Student: The target is a conserved protein from Sulfolobus acidocaldarius.

Target sequence: MSWREIPLHYVILERVKKRSPVTDQELYQEVKKSVGYEVSFSDFLKALMKLEMRGYLHVVLVKENVRMVSISQG

Starting minibinder sequence: DEEERIEFLERLRELIEEIFEAIEEGDPDRAEEVAREMEENGFGMVAEFLRRNPGDEEALELLKEDFEEALREEEYLERLQ

The two are predicted to dock like this:
């Protein structure tokens, strides 16, 4: 591949900086449109988890299947 | 700050080991308690990922890989400082 894929977690973080707070469902749809490759919801959740582990995002379950994502400062 | 990040990662490692143990023993009540402790310590996505994939060894391996990668990146960044 002569063109590197944009890292998913980087795209996620940039979007959340502009729209904090945002639901994971809205964020996922926007991220899918922004990247030029297939992104499963599983890949998206893994990227959120990685950012959470590093202290960049705060994620709160607000309904059974809806999470609110916001910028966190550790 | 460096001490806080190390403690943060060590807390996660302990919780991951506890939930692995609970799964191996077939103790879902203990696994749920560990998941709730993860939420309280800022690892809510880790807890949710595990709850969505109960007893899924592939999911556990992915979590371990993510943790190891995060640890390697932390060690690399420490060397640059």
């Amino acid at each position: 591949m002569s063109w590197r894929e944009i890292p998913l977690h980087y795209v996620i973080l940039e979007r959340v900086k502009k729209r904090s707070p945002v639901t994971d469902q809205e964020l996922y749809q926007e991220v899918k449109k922004s990247v030029g490759y297939e992104v499963s919801f599983s890949d998206f959740l893994k990227a959120l988890m990685k950012l959470e582990m590093r202290g960049y995002l705060h994620v709160v379950l607000v309904k059974e299947n809806v999470r609110m994502v916001s910028i966190s400062q550790g | 700050d460096e001490e806080e990040r190390i403690e943060f990662l060590e807390r996660l490692r302990e919780l991951i080991e506890e939930i692995f143990e609970a799964i191996e023993e077939g103790d879902p009540d203990r696994a749920e308690e560990v998941a709730r402790e993860m939420e309280e310590n800022g690892f809510g996505m880790v807890a949710e990922f595990l709850r969505r994939n109960p007893g899924d060894e592939e999911a556990l391996e992915l979590l371990k890989e993510d943790f190891e990668e995060a640890l390697r990146e932390e060690e690399y960044l420490e060397r640059l400082q």

Tutor: Every structure and outcome we discuss is predicted, and none comes from measurement.

Student: Would you expect F8L/F43R to help this binder engage the target?

Tutor: No, predicted engagement is about the same. The binder trades one phenylalanine for a smaller leucine in helix 1 and another for a charged arginine in a loop. Neither the starting design nor this mutant can be placed reliably on the target, so there are no contacts to compare. The starting design remains the current lead.

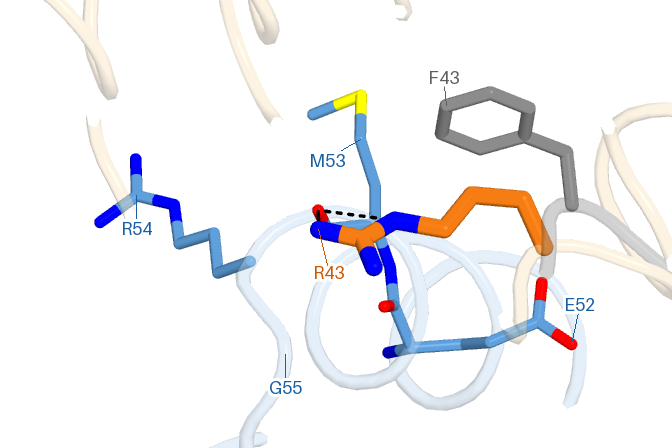
F43R is shown with target E52, M53, R54 and G55, with the old side chain in gray, the new one in orange and target residues in blue. These views use one predicted model apiece and draw its polar contacts as dashes; a bond that most other predictions lack is treated as absent in the text.

Student: Describe the change in predicted affinity resulting from R52I/A70E.

Tutor: Predicted affinity falls. Binder helix 3 loses a positive charge and helix 4 gains a negative one, making an acidic binder more acidic still. Its placement stays uncertain, so no particular contact explains the fall.

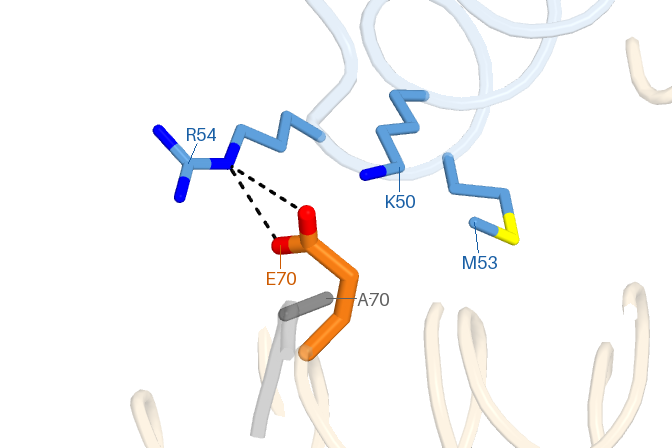
A70E is shown with target K50, M53 and R54.

Student: Would F49H/R52K disrupt binding to the target?

Tutor: Yes, binding is predicted to suffer. Both mutations lie in binder helix 3, where histidine brings a more polar ring and lysine keeps the charge with fewer hydrogen-bonding options. Without a dependable binding mode, I cannot blame either one.

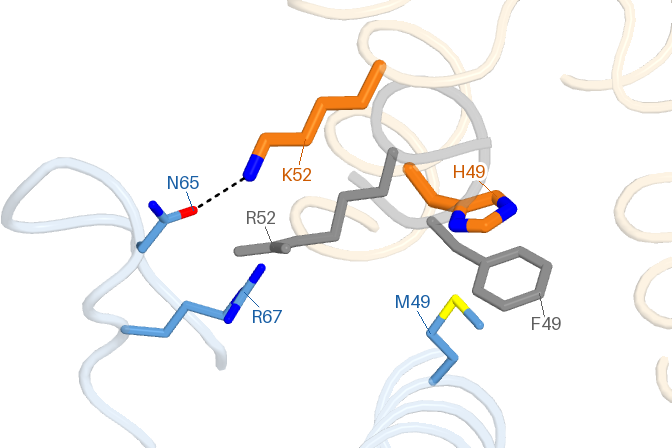
F49H/R52K is shown with target M49, N65 and R67.

Student: Should R52K/E69L help the binder engage?

Tutor: No, it should hinder engagement. The same lysine now comes with a leucine replacing a glutamate in binder helix 4, and the binder still finds no clear site. Both mutants containing R52K fare worse, but neither separates it from its companion mutation.

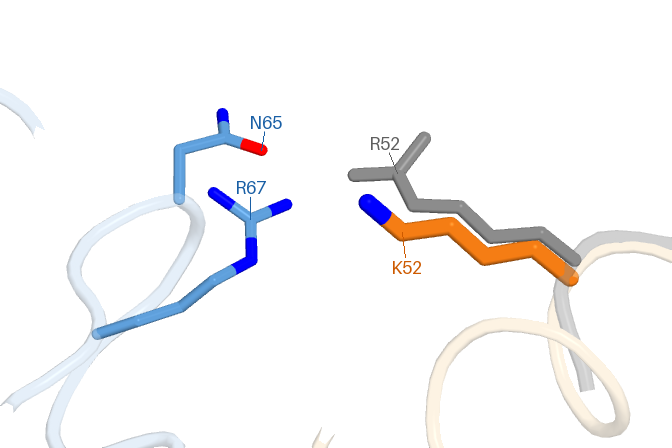
R52K is shown with target N65 and R67, with the old binder laid onto the new pose.

Student: How does predicted affinity change with A70Q?

Tutor: It falls. A small alanine in binder helix 4 becomes a longer, polar glutamine. Since the mutant containing A70E also loses ground, this position may prefer a small side chain, though there are no trustworthy contacts to confirm that.

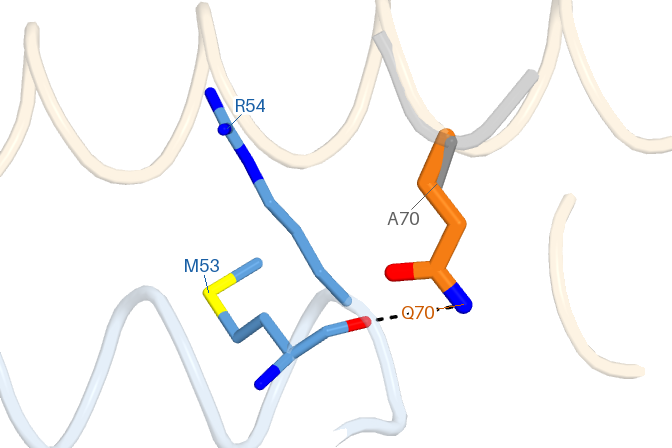
A70Q is shown with target M53 and R54, with the old binder superimposed on the new pose.

Student: Would V46H/R52W disrupt binding?

Tutor: Yes, modelled binding weakens. Binder helix 3 gains bulky rings in place of a compact valine and a flexible arginine. Large rings can bury plenty of surface, but here the docking remains undefined and the cause of the loss is unclear.

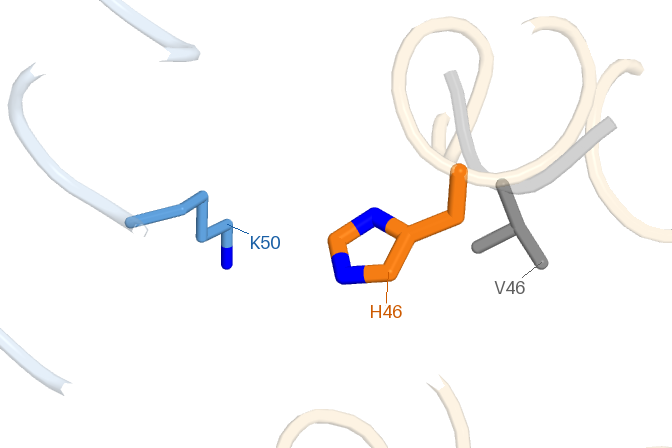
V46H is shown with target K50, with the old binder laid onto the new pose.

Student: Would you expect F43Y/V46A to improve engagement?

Tutor: No, I would expect poorer engagement. The binder's loop phenylalanine gains a hydroxyl, while its helix 3 valine shrinks to alanine. That stretch becomes less hydrophobic, which might matter, but the complex is too uncertain to show it.

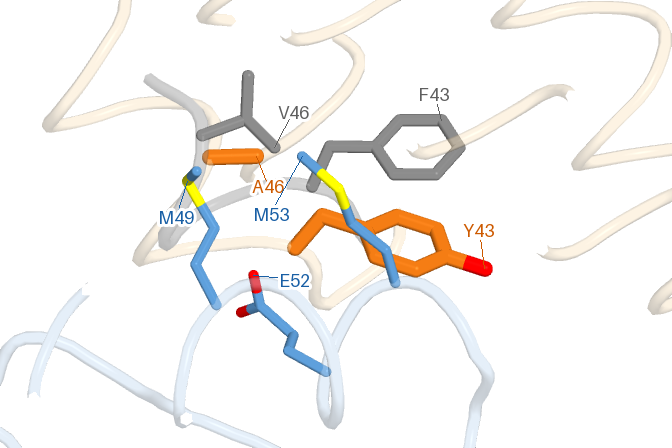
F43Y/V46A is shown with target M49, E52 and M53.

Student: What happens to predicted affinity with M45R/V46T?

Tutor: It drops. Neighbouring hydrophobic residues in binder helix 3 become charged and polar, respectively. Losing nonpolar surface is a plausible cause, but neither design has a settled interface against which to check that idea.

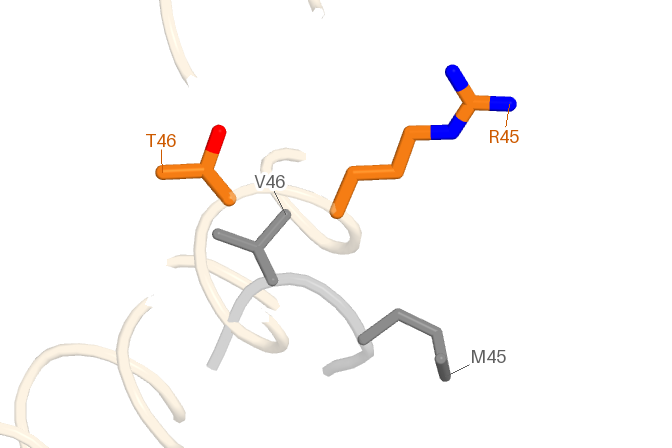
M45R/V46T is shown with the old binder laid onto the new pose and no target residue close enough to draw.

Student: Would R52Q disrupt binding?

Tutor: No, predicted binding looks undisturbed. The neutral glutamine in binder helix 3 makes no lasting contact with the target, and the arginine it replaces has no reliable placement. That charge seems dispensable in the starting design, which stays the current lead.

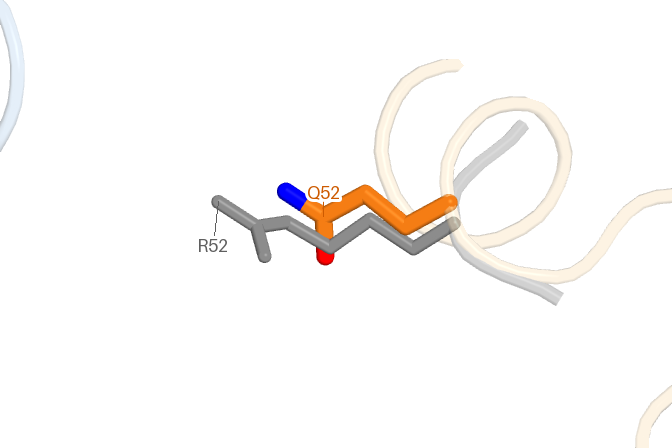
R52Q is shown with the old binder superimposed on the new pose and no target residue within drawing range.

Student: Is E48A/E69M likely to help the binder engage?

Tutor: No, it is predicted to hinder engagement. Binder helices 3 and 4 each lose a glutamate. Those acids could pair with basic target residues, but with both designs poorly placed, this is only a chemical guess.

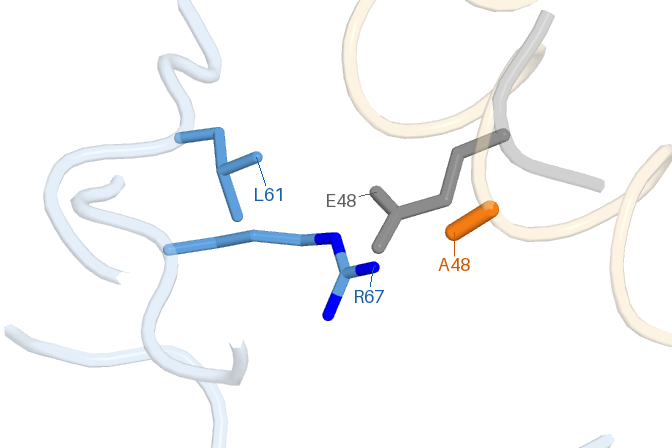
E48A is shown with target L61 and R67.

Student: Describe the effect of F43L on predicted affinity.

Tutor: Predicted affinity holds steady. The binder's loop leucine rests against target E52, whereas the original phenylalanine has no dependable partner. That contact brings no clear advantage, so the mutation is not kept.

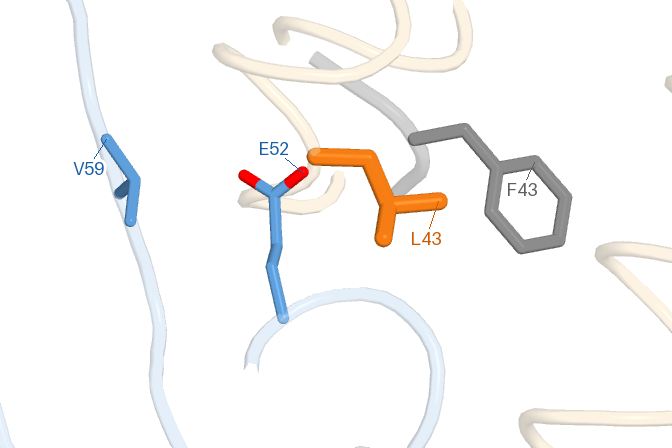
F43L is shown with target E52 and V59.

Student: Would F8R disrupt binding to the target?

Tutor: No, it greatly enhances predicted binding, and this mutant becomes the current lead. A previously uncertain complex now has a defined interface. From binder helix 1, R8 hydrogen-bonds to the backbone of target E52 and M53 and lies against target G55.

Those target residues sit where a helix gives way to a loop, a place where backbone carbonyls often lack partners. Arginine's long reach and hydrogen-bond donors probably suit that spot. Neither phenylalanine nor the earlier leucine can offer such side-chain bonds.

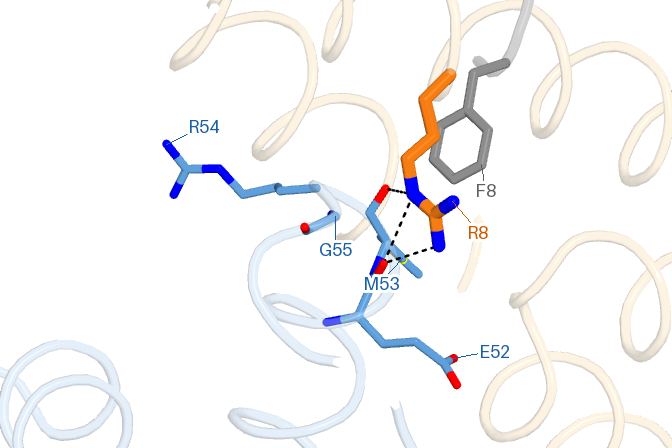
F8R is shown with target E52, M53, R54 and G55.

Student: Would you expect adding N53H to help engagement?

Tutor: No, modelled engagement seems unaffected. This binder loop position has no persistent target contact as either asparagine or histidine, which probably explains the indifference. The current lead keeps F8R alone.

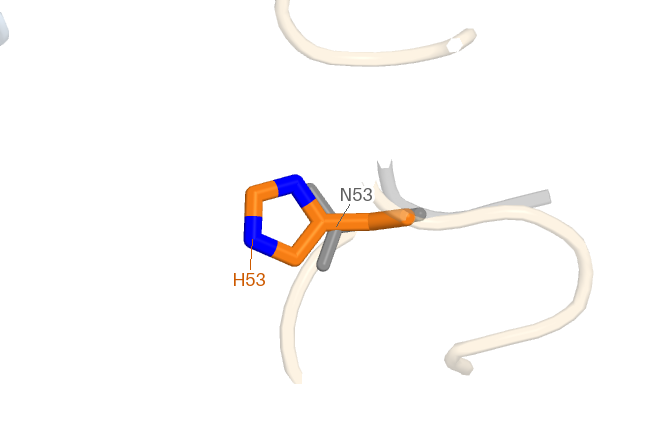
N53H is shown with no target residue close enough to draw.

Student: How does predicted affinity respond to R5W/R8K?

Tutor: It falls sharply. In the current lead, binder R5 in helix 1 lies against target R54 and Y56 and hydrogen-bonds to Y56. Tryptophan instead covers target E52 through G55 and bonds to the M53 backbone, taking over the site of binder R8. The new K8 holds no steady contact.

The interface also rearranges elsewhere. Binder L9 leaves target M53, and binder D66 and E69 lose their salt bridges to target K50. New contacts from binder V46, E48 and R52 to target E52, R67 and L45, respectively, apparently fail to compensate. Charge alone may not suffice at binder position 8, although the tryptophan could equally be responsible.

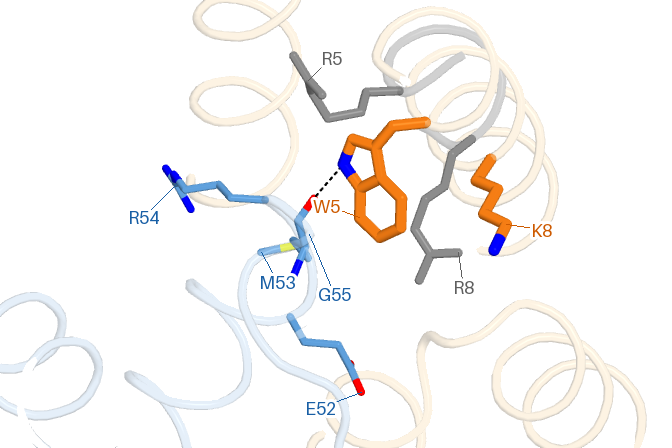
R5W/R8K is shown with target E52, M53, R54 and G55, with the old binder laid onto the new pose.

Student: Would R5M/E74I disrupt binding?

Tutor: Yes, predicted binding is severely disrupted. Binder M5 still touches target Y56, but loses arginine's hydrogen bond to it and the contact with target R54. In binder helix 4, E74 forms a salt bridge with target R54 and a hydrogen bond to Y56, while isoleucine keeps no stable contact.

A new backbone hydrogen bond from binder V46 to target E52 does not rescue the mutant. I infer that target R54 and Y56 favor polar partners, though the two mutations' shares cannot be separated.

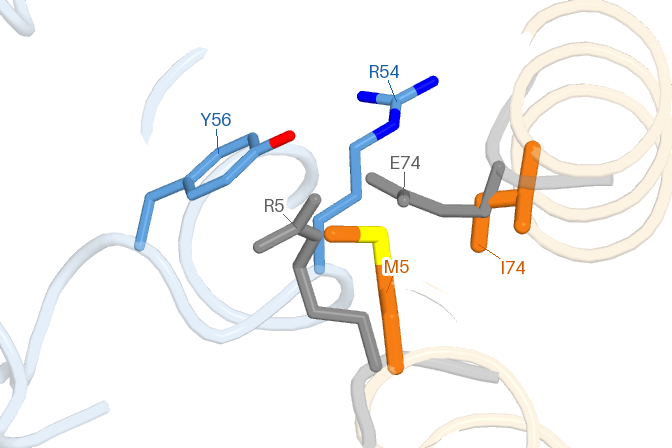
R5M/E74I is shown with target R54 and Y56.

Student: Should R8E/F67E help this binder engage?

Tutor: No, it should hinder engagement badly, and the binder no longer has a credible position on the target. Glutamate at binder position 8 cannot donate arginine's hydrogen bonds to the backbone of target E52 and M53, and its charge may be repelled there. Binder F67 in helix 4 only grazes target M53, but replacing it with an acid could also unsettle the binder's fold. Either mutation may contribute.

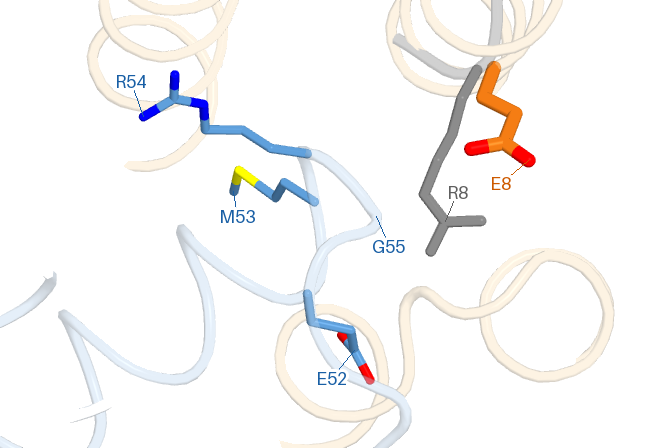
R8E is shown with target E52, M53, R54 and G55, with the mutant laid onto the earlier design's pose.

Student: Describe the change in predicted affinity from G44A/V46T.

Tutor: Predicted affinity rises, and both mutations join F8R in the current lead. In binder helix 3, A44 keeps glycine's backbone hydrogen bond to target E52. Binder V46 sits against target M49 and M53, whereas T46 only brushes those residues and E52. Salt bridges from binder D66 to target K50 and binder E73 to target R54 disappear.

The contacts therefore do not explain the gain. Alanine may steady the helix better than flexible glycine, but neither mutation appears alone, so the credit belongs to the pair.

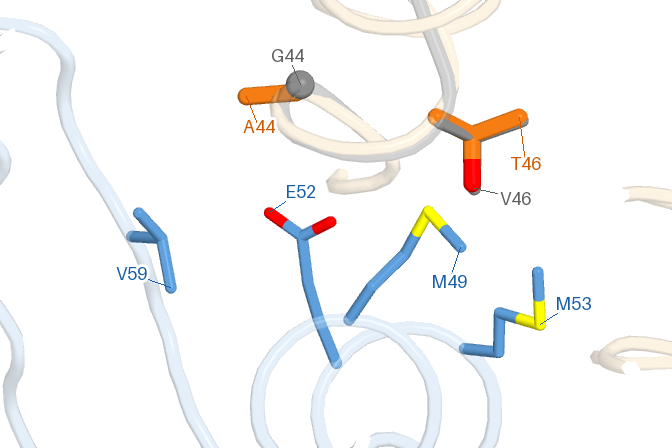
G44A/V46T is shown with target M49, E52, M53 and V59.

Student: Would E39R/E73Y disrupt binding?

Tutor: Yes, modelled binding is far weaker. Binder position 39, in helix 2, has no regular target contact with either charge. In helix 4, binder E73 skims target R54, while Y73 skims Y56 instead. More tellingly, binder R8 loses its hydrogen bonds to the target backbone and its contact with G55. That loss probably outweighs the new contacts of binder M45 with target R67 and binder F49 with target M49.

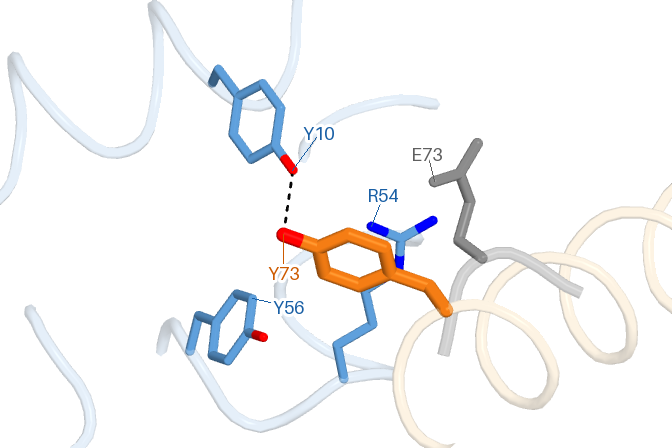
E73Y is shown with target Y10, R54 and Y56.

Student: Would you expect E39R alone to help engagement?

Tutor: No, it should hinder engagement, though less than the pair does. The position still makes no steady target contact, so the effect seems indirect. Binder F49 gains contact with target M49, while binder F67 and E74 lose their packing against target M53 and R54, respectively. Binder R8 keeps its bonds here, suggesting that adding E73Y causes the extra damage in the pair.

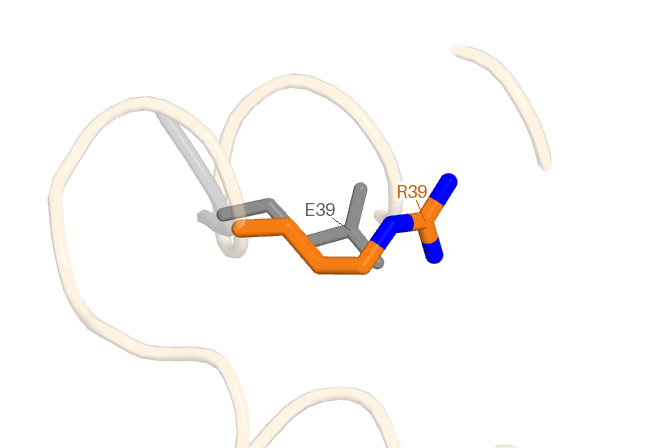
E39R is shown with no target residue near enough to draw.

Student: Which design comes out best overall?

Tutor: The one carrying F8R/G44A/V46T, which has a confidently modelled interface and is predicted to bind far better than the start.

Its sequence is: DEEERIERLERLRELIEEIFEAIEEGDPDRAEEVAREMEENGFAMTAEFLRRNPGDEEALELLKEDFEEALREEEYLERLQ

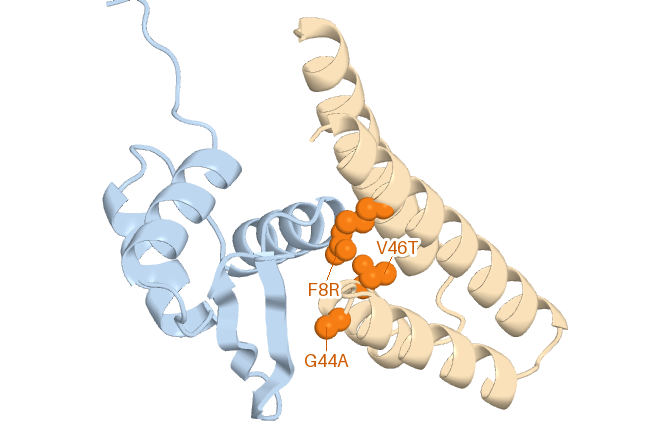
The final complex is shown with the target in pale blue, the binder in pale orange and the F8R/G44A/V46T side chains as orange spheres.

Student: What does this target want from a binder?

Tutor: Above all, the predictions favor arginine at binder position 8, donating hydrogen bonds to the backbone of target E52 and M53. They also favor polar partners for target R54 and Y56, supplied by binder R5 and E74, and the A44/T46 pair in helix 3, where the backbones of binder A44 and M45 bond to target E52.

The modelled interface has a hydrophobic centre. Binder L9, L12, F43 and F67 surround target M53, binder L63 meets target M49, and binder M45 lies across target L45, L48, M49, E52 and V59. Around it, binder E48, D66 and E69 form salt bridges with target R67, K46 and K50, respectively, and the small binder A70 fits against target R54. Most of these roles rest on the structure rather than on isolated mutations.

The predictions argue against replacing binder R8, making positions 5 and 74 hydrophobic together, stripping away the surrounding acids or enlarging position 70. They also disfavor E39R, especially with E73Y, so even a residue with no steady target contact is not automatically safe to change.